# Nanobody design against methylated-DNA--[protein]-cysteine S-methyltransferase

A tryptophan just short of the C terminus marks one side of this site on methylated-DNA--[protein]-cysteine S-methyltransferase, a DNA repair protein. Nearby runs a helix that presents basic side chains followed by a hydrophobic stretch. Everything said here about binding, structures and outcomes alike, is computed rather than measured.

Target sequence: MNNKYKNLKKRSNKQNSKVIGLISRFLNGEEIKFDLNILDFQNCSKFQKRVLIVESMIPRGKVNTYKLLAQNIGSPNASRAVGNALAKNPFPIIIPCHRVIKSNFQIGNYQGGSVMKRKLLESEGVQFKENDMVDPKHLWA

Starting nanobody: EVQLVESGGGLVQTGDSLRLSCAASGSTSGITLSAWFRQAPGKQRELVARVLRSGSTGYADFAKVRFTISRDTAKQTVYLQMSSLRPEDTAVYYCAVLVGDDLYWGQGTQVTVSS

This is the structural model for those sequences.
């Protein structure tokens, strides 16, 4: 977890400790909103940056799909490329890539594993039906 | 390069309405997404609403009922119609647009809602 946050803009140790504290509180189930201005996108491709920025707009307790996100970024045929960009997200939790699922409402893969992805979604109030299916009422398009 | 100018903020009373405007100029043909964010004192900047090139809108939960985002493509202007304003809506409101892979921000417009 901590190694993935070395891409934060250079800041004092106090500011970095504050961000790490916010991540810990988020993982404990608190509603935390992160300021994207703290992120350094220099190592992201232009496509990945676009995916991450638009994905970050998905609210807590809601989900989107890889196909819809591809449409939302203006690249409707790029859902596999969107998935790859999210799988390589250098800012997990701050950019909540766990909120993007498959079009059939299965949760799909996550760089922290599918168990972690489900726990994150459940901590945000997302409800599941059988077979790891997210309840469609949580869709945010 | 895109320049954004927000306007329409001000001091209003609880229950009032305001319309914020964000005029875009420069290389605006590539805008795929336009959005309003807000930042209250001591709080993090948060999404209010966004509209896609397709016209599809998305709202934060607090904004769903009381705020409407819209776009005039002929004027390259994005609006935020805010109604039933509350003191909790007091914030600097920022316009943002996504052009290709670059996110552009306006300077912000202050909205202050007195009780």
């Amino acid at each position: 977890m901590n190694n993935k946050y070395k891409n934060l803009k250079k800041r004092s140790n106090k500011q970095n400790s504050k961000v790490i504290g916010l991540i810990s509180r988020f993982l404990n189930g608190e509603e935390i909103k992160f300021d994207l201005n703290i992120l350094d996108f220099q190592n992201c491709s232009k496509f990945q940056k676009r995916v991450l920025i638009v994905e970050s707009m998905i609210p807590r307790g809601k989900v989107n799909t890889y196909k819809l996100l591809a449409q939302n970024i203006g690249s409707p045929n790029a859902s596999r490329a969107v998935g790859n960009a999210l799988a390589k997200n250098p800012f997990p939790i701050i950019i909540p890539c766990h909120r993007v699922i498959k079009s059939n409402f299965q949760i799909g893969n996550y760089q922290g594993g599918s168990v972690m992805k489900r726990k994150l979604l459940e901590s945000e109030g997302v409800q599941f039906k059988e077979n790891d299916m997210v309840d469609p009422k949580h869709l945010w398009a | 390069e895109v320049q954004l100018v927000e306007s329409g903020g001000g001091l209003v009373q609880t229950g009032d309405s305001l319309r914020l405007s964000c005029a875009a100029s420069g290389s605006t043909s590539g805008i795929t997404l336009s959005a309003w964010f807000r930042q209250a004192p001591g709080k993090q900047r948060e999404l209010v609403a966004r509209v896609l090139r397709s016209g599809s809108t998305g709202y934060a939960d607090f904004a769903k009922v009381r705020f409407t985002i819209s776009r005039d493509t002929a004027k390259q202007t994005v609006y935020l119609q805010m109604s039933s304003l509350r003191p909790e809506d007091t914030a600097v409101y920022y316009c943002a647009v996504l052009v290709g892979d670059d996110l552009y921000w306006g300077q912000g417009t202050q909205v202050t809602v007195s009780s």

Numbering is sequential along each chain and follows no antibody scheme. In the starting model, binder Leu33, Phe37, Leu47 and Arg50 gather around target Met57, while binder Leu47, Arg50 and Tyr59 meet target Trp140. CDR3 lies against target Lys46, Arg50 and Ile53. Each candidate is made from, and compared with, the working design, meaning the best one so far.

## The central helix and its flanking residues

L98V, in CDR3, ranks far worse than the starting design. Binder Leu98 rests against target Arg50, and with valine the nanobody has no reliably predicted position. The shorter side chain may fail to reach the helix.

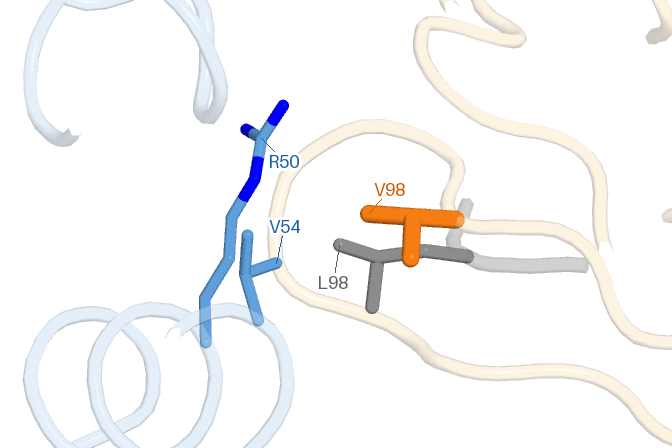
L98V is shown with the old side chain in gray, the new one in orange, and target Arg50 and Val54 in blue. Only one of the repeated predictions is pictured each time, with dashes for its possible hydrogen bonds; the text counts only contacts that most of the models share.

L52N, in CDR2, is strongly disfavored by the calculation. The leucine lies against target Asn72, whereas the mutant's placement is uncertain. An amide could in principle hydrogen-bond to that asparagine, but nonpolar contact seems to be worth more here.

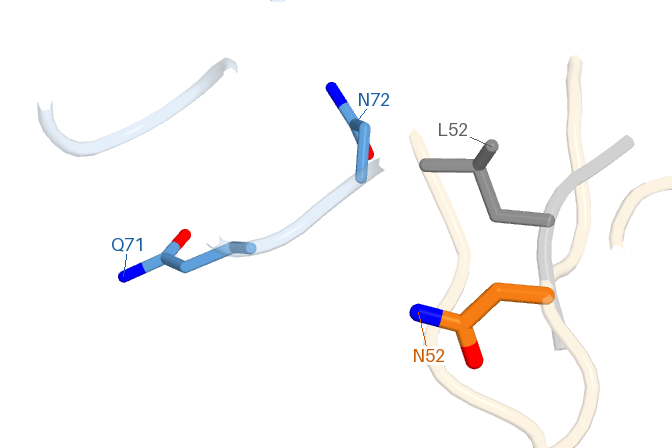
L52N is shown with target Gln71 and Asn72.

R50I, in the binder's CDR2, comes out behind in the prediction. The arginine stretches across target Met57 and Trp140, and no dependable arrangement emerges with isoleucine. A short, branched side chain probably cannot span both residues, despite being hydrophobic.

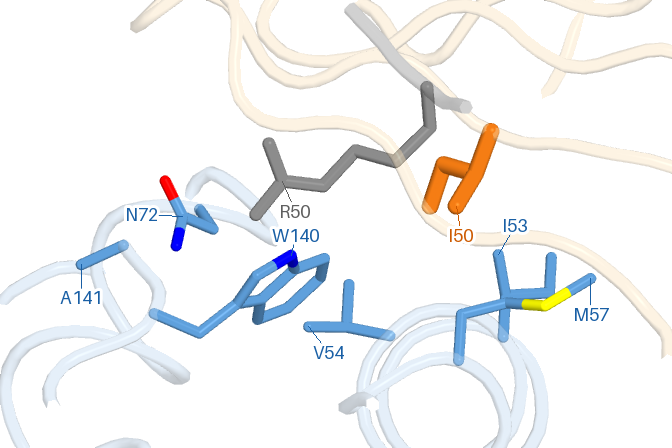
R50I appears among target Ile53, Val54, Met57, Asn72, Trp140 and Ala141.

With L33T in CDR1, predicted affinity is much lower. Binder Leu33 covers target Val54 and Met57 on the hydrophobic stretch of the helix. The threonine model is too uncertain to interpret, but a smaller side chain carrying a hydroxyl is plausibly a poor match for that surface.

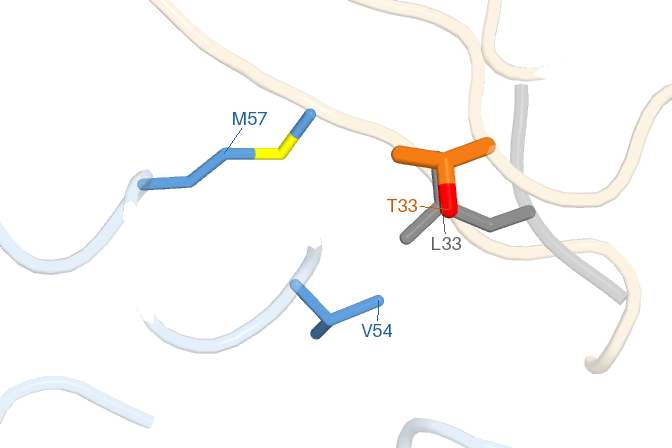
L33T is drawn beside target Val54 and Met57.

G58L, in CDR2, underperforms badly in silico. The glycine only grazes target Trp140, and adding a leucine leaves the complex without a convincing model. There may be no room for a side chain, or the backbone may need glycine's flexibility.

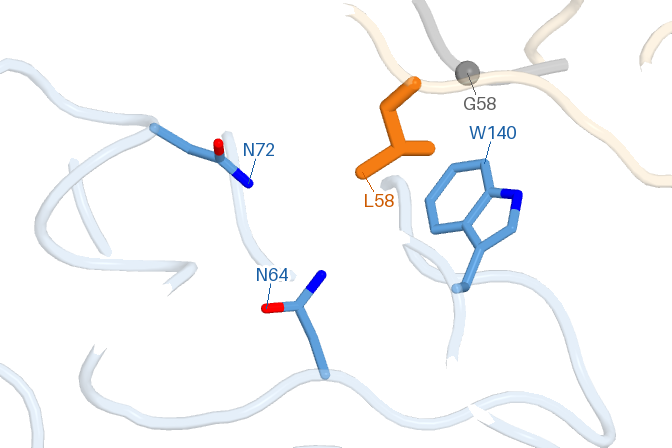
G58L is shown with target Asn64, Asn72 and Trp140.

D101L, in CDR3, ranks much worse. The aspartate sits against target Lys46 and forms a salt bridge with target Arg50, while the leucine variant cannot be placed with confidence. Losing a negative charge beside this basic patch is a likely cause.

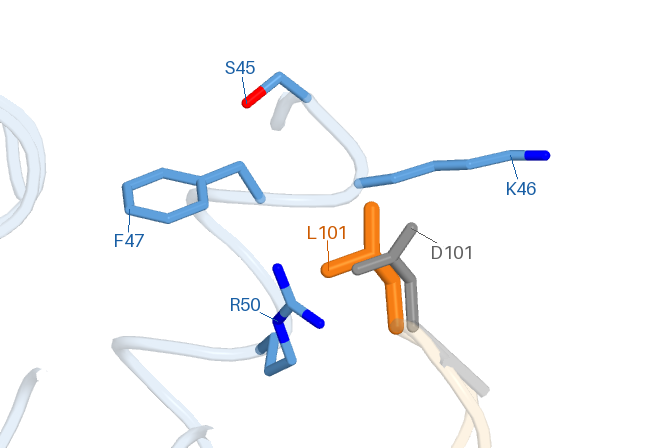
L101 of the D101L variant, laid onto the earlier design's pose, appears with target Ser45, Lys46, Phe47 and Arg50.

L52Q comes out far behind in the prediction. Glutamine is longer than the asparagine tried earlier, yet it too gives no trustworthy replacement for the leucine's contact with target Asn72. Together, the two amides suggest that the trouble is polarity more than length.

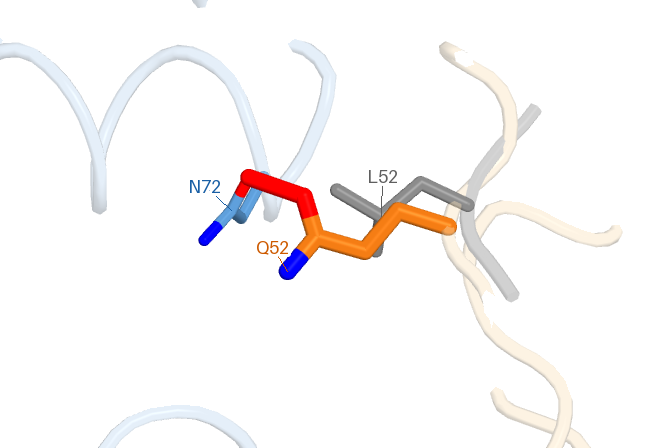
L52Q is drawn next to target Asn72.

R50K on the binder is heavily disfavored by the calculation. Lysine keeps the positive charge, but the arginine's contacts with target Met57 and Trp140 give way to an unsettled model. Since isoleucine also falls short, the position may depend on arginine's reach and its flat guanidinium group, which is well suited to lying against an aromatic ring.

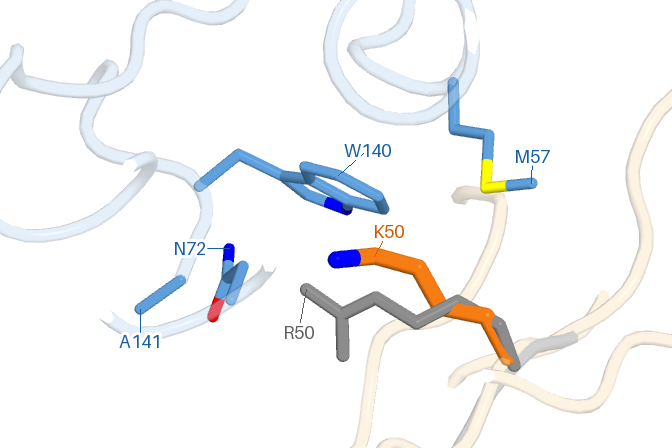
R50K appears with target Met57, Asn72, Trp140 and Ala141.

G58A lowers predicted affinity sharply. Where glycine makes glancing contact with target Trp140, even an added methyl group leaves the binding mode unresolved. So slight a contact does not explain the loss, though tight space or a backbone requirement would fit both alanine and leucine.

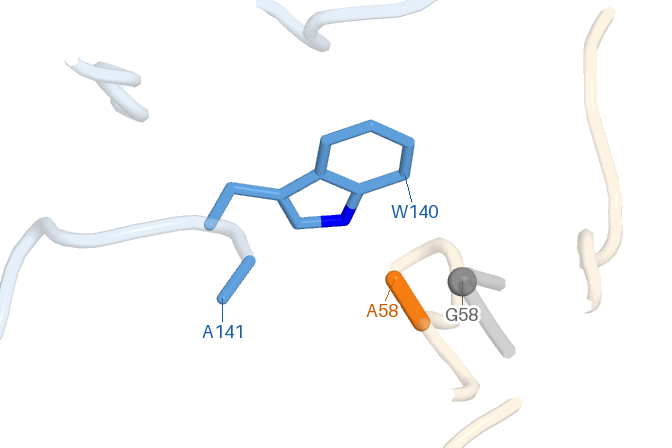
G58A is shown beside target Trp140 and Ala141.

L33I ranks worse, so the starting sequence is still the working design. Isoleucine touches target Val54 and Met57 just as leucine does, and the contacts alone do not account for the difference. Branching closer to the backbone may make the fit less comfortable.

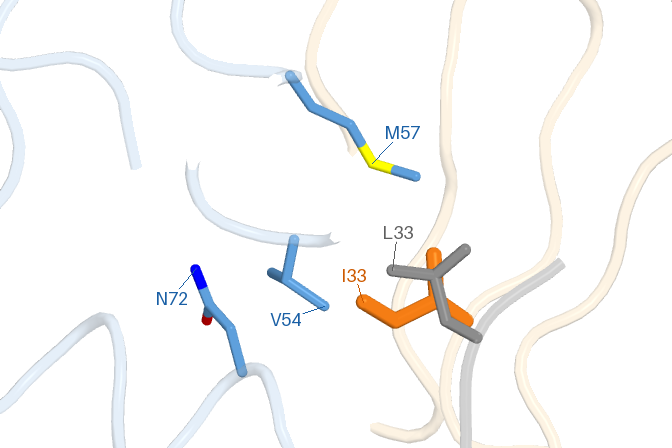
L33I is drawn with target Val54, Met57 and Asn72.

## CDR3 and CDR1 along the helix face

G100P, in CDR3, is favored by the calculation and enters the working design. The glycine scarcely reaches target Arg50, whereas the proline variant makes a backbone hydrogen bond to it. Proline restricts the main chain and may hold the loop in a shape that presents a carbonyl to the arginine.

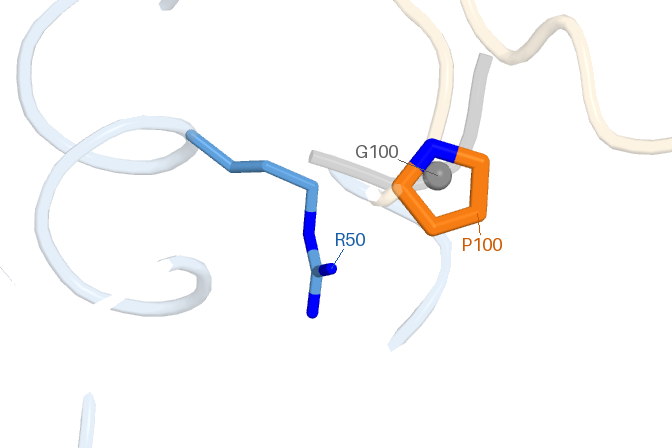
G100P is shown with target Arg50.

L33F falls far behind the new working design in the prediction. Leucine's fit against target Val54 and Met57 has no reliable counterpart with phenylalanine, whose ring may be too bulky. Taken with threonine and isoleucine, this suggests that the patch selects for shape as well as hydrophobicity.

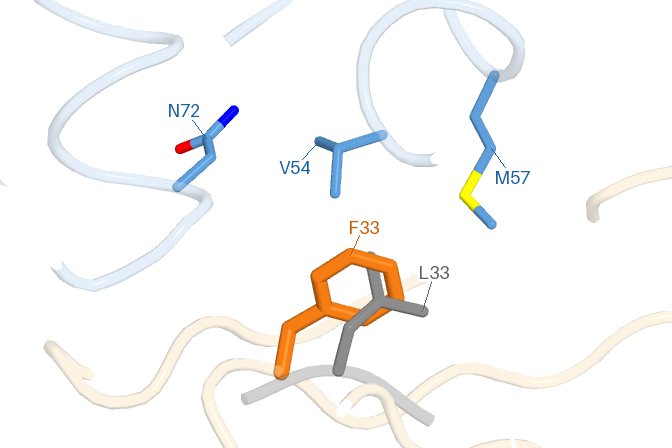
L33F appears beside target Val54, Met57 and Asn72.

T32V, in CDR1, outperforms the working design by a wide margin in silico and is carried forward with G100P. Threonine only brushes target Asn72 and Ile73, while valine settles against Ile73. The two side chains are nearly the same shape, so the gain probably comes from exchanging a hydroxyl for a methyl group next to a nonpolar neighbor.

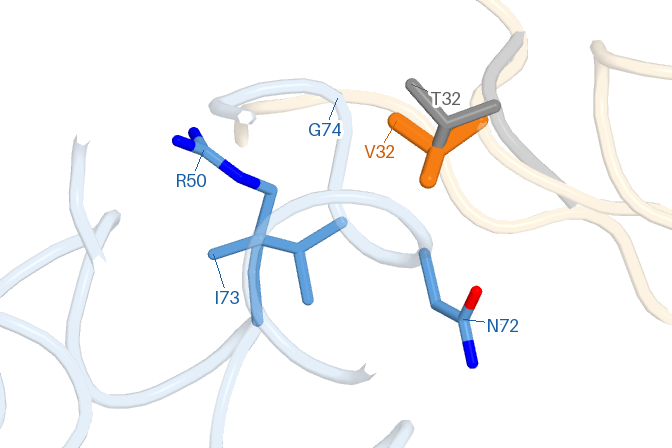
T32V is shown with target Arg50, Asn72, Ile73 and Gly74.

## The basic patch, target Ile53 and the tryptophan edge

L98F ranks far worse. In the working design, binder Leu98 now leans on target Ile53, and the phenylalanine variant has no well-defined placement. With both a smaller and a larger hydrophobic residue disfavored, leucine's size appears to suit this space.

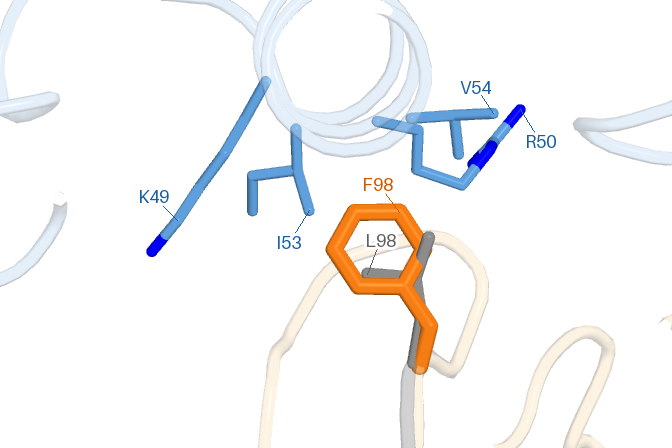
L98F, laid onto the earlier design's pose, is drawn with target Lys49, Arg50, Ile53 and Val54.

For D102H in CDR3, predicted affinity is far lower. The aspartate forms a salt bridge with target Lys49, which histidine hardly contacts. Binder Asp101 gains a backbone hydrogen bond to that lysine, but binder Pro100 loses its own to target Arg50. A mostly neutral histidine presumably cannot replace the charge pairing, and the effect seems to spread along the loop.

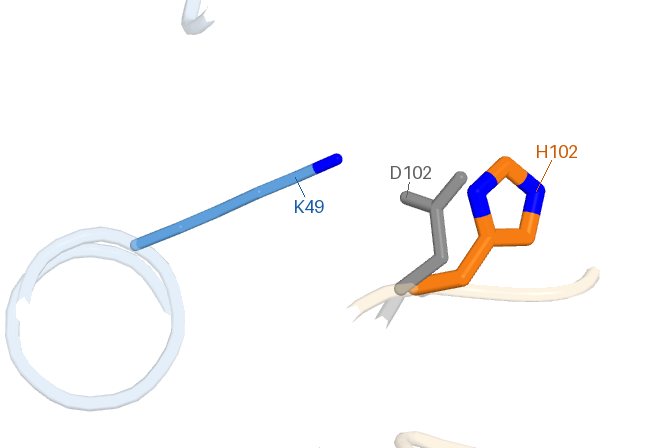
D102H is shown next to target Lys49.

G58L, now in the presence of binder Val32 and Pro100, is again strongly disfavored by the calculation. The glycine still just skims target Trp140, and leucine again yields no credible complex. Gains in the other loops apparently do not relieve the constraint at this position.

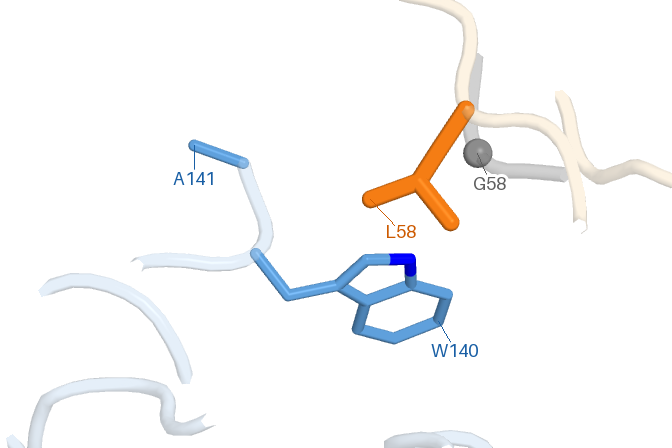
G58L appears with target Trp140 and Ala141.

L103Q, in CDR3, underperforms severely in silico. The leucine lies against target Ile53, whereas the glutamine variant's position is left in doubt. An amide is probably a poor partner for this purely hydrocarbon side chain.

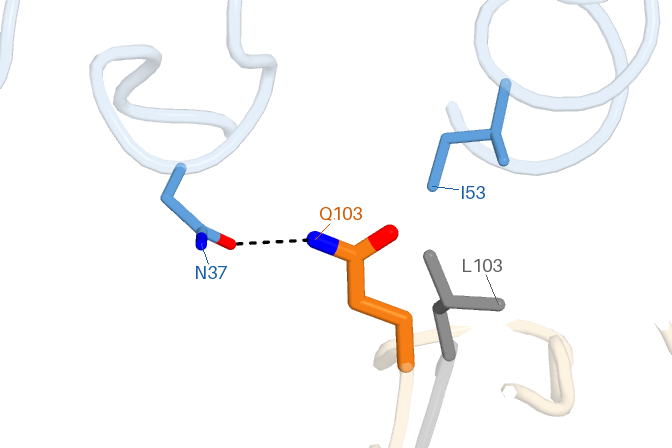
L103Q is drawn with target Asn37 and Ile53.

P100E comes out ahead in the prediction, and glutamate replaces proline in the working design. The backbone hydrogen bond to target Arg50 persists, so it does not require proline. Elsewhere, binder Val32 gains contact with target Arg50, binder Gln44 hydrogen-bonds to the backbone of target Lys33, and binder Asp101 adds a backbone hydrogen bond to target Lys49. Binder Leu47 loses contact with target Met57. Glutamate, like proline, is less flexible than glycine, and its charge may suit the basic patch, although no salt bridge from it is modelled.

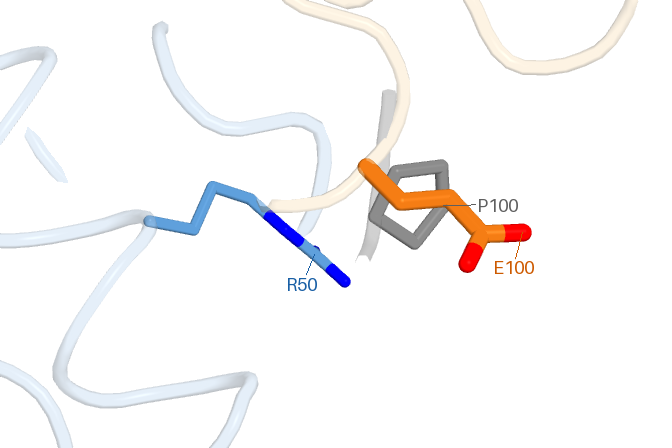
P100E is shown with target Arg50.

## The whole interface

The best design overall carries T32V and G100E, the latter reached by way of proline. It ranks far better than the start, and its interface is predicted with confidence.

Final nanobody: EVQLVESGGGLVQTGDSLRLSCAASGSTSGIVLSAWFRQAPGKQRELVARVLRSGSTGYADFAKVRFTISRDTAKQTVYLQMSSLRPEDTAVYYCAVLVEDDLYWGQGTQVTVSS

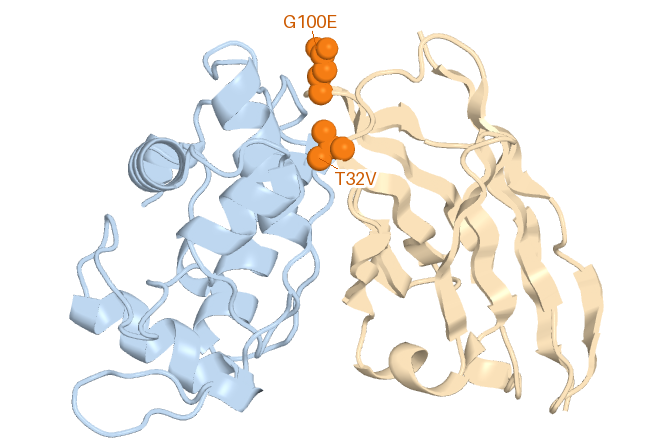
The whole final complex is shown with the target in pale blue, the binder in pale orange, and the side chains that differ from the start as orange spheres.

The predictions favor closely fitted aliphatic side chains across much of this site. These are binder Val32 against target Ile73 and Arg50, binder Leu33 against target Val54 and Met57, binder Leu52 against target Asn72, and binder Leu98 against target Ile53. Leucine is also preferred to glutamine at binder position 103, although it is not among the final model's contacts.

At target Trp140, the calculation favors arginine at binder position 50, which in the final model also hydrogen-bonds to the backbone of target Ala141, and glycine at binder position 58. Facing target Lys46, Lys49 and Arg50, it favors an acidic CDR3, with Glu100 and Asp101 making backbone hydrogen bonds and Asp102 a salt bridge. Binder Phe37, Gln44, Glu46, Leu47 and Tyr59 supply further contacts but are untested, as is binder Lys64, which sits near the like charge of target Lys62.

The changes to avoid, by these predictions, are polar replacements for the binder's interface leucines, aromatic or β-branched residues at its positions 33 and 98, any side chain at 58, loss of the acids at 101 and 102, and replacement of its Arg50, even by lysine.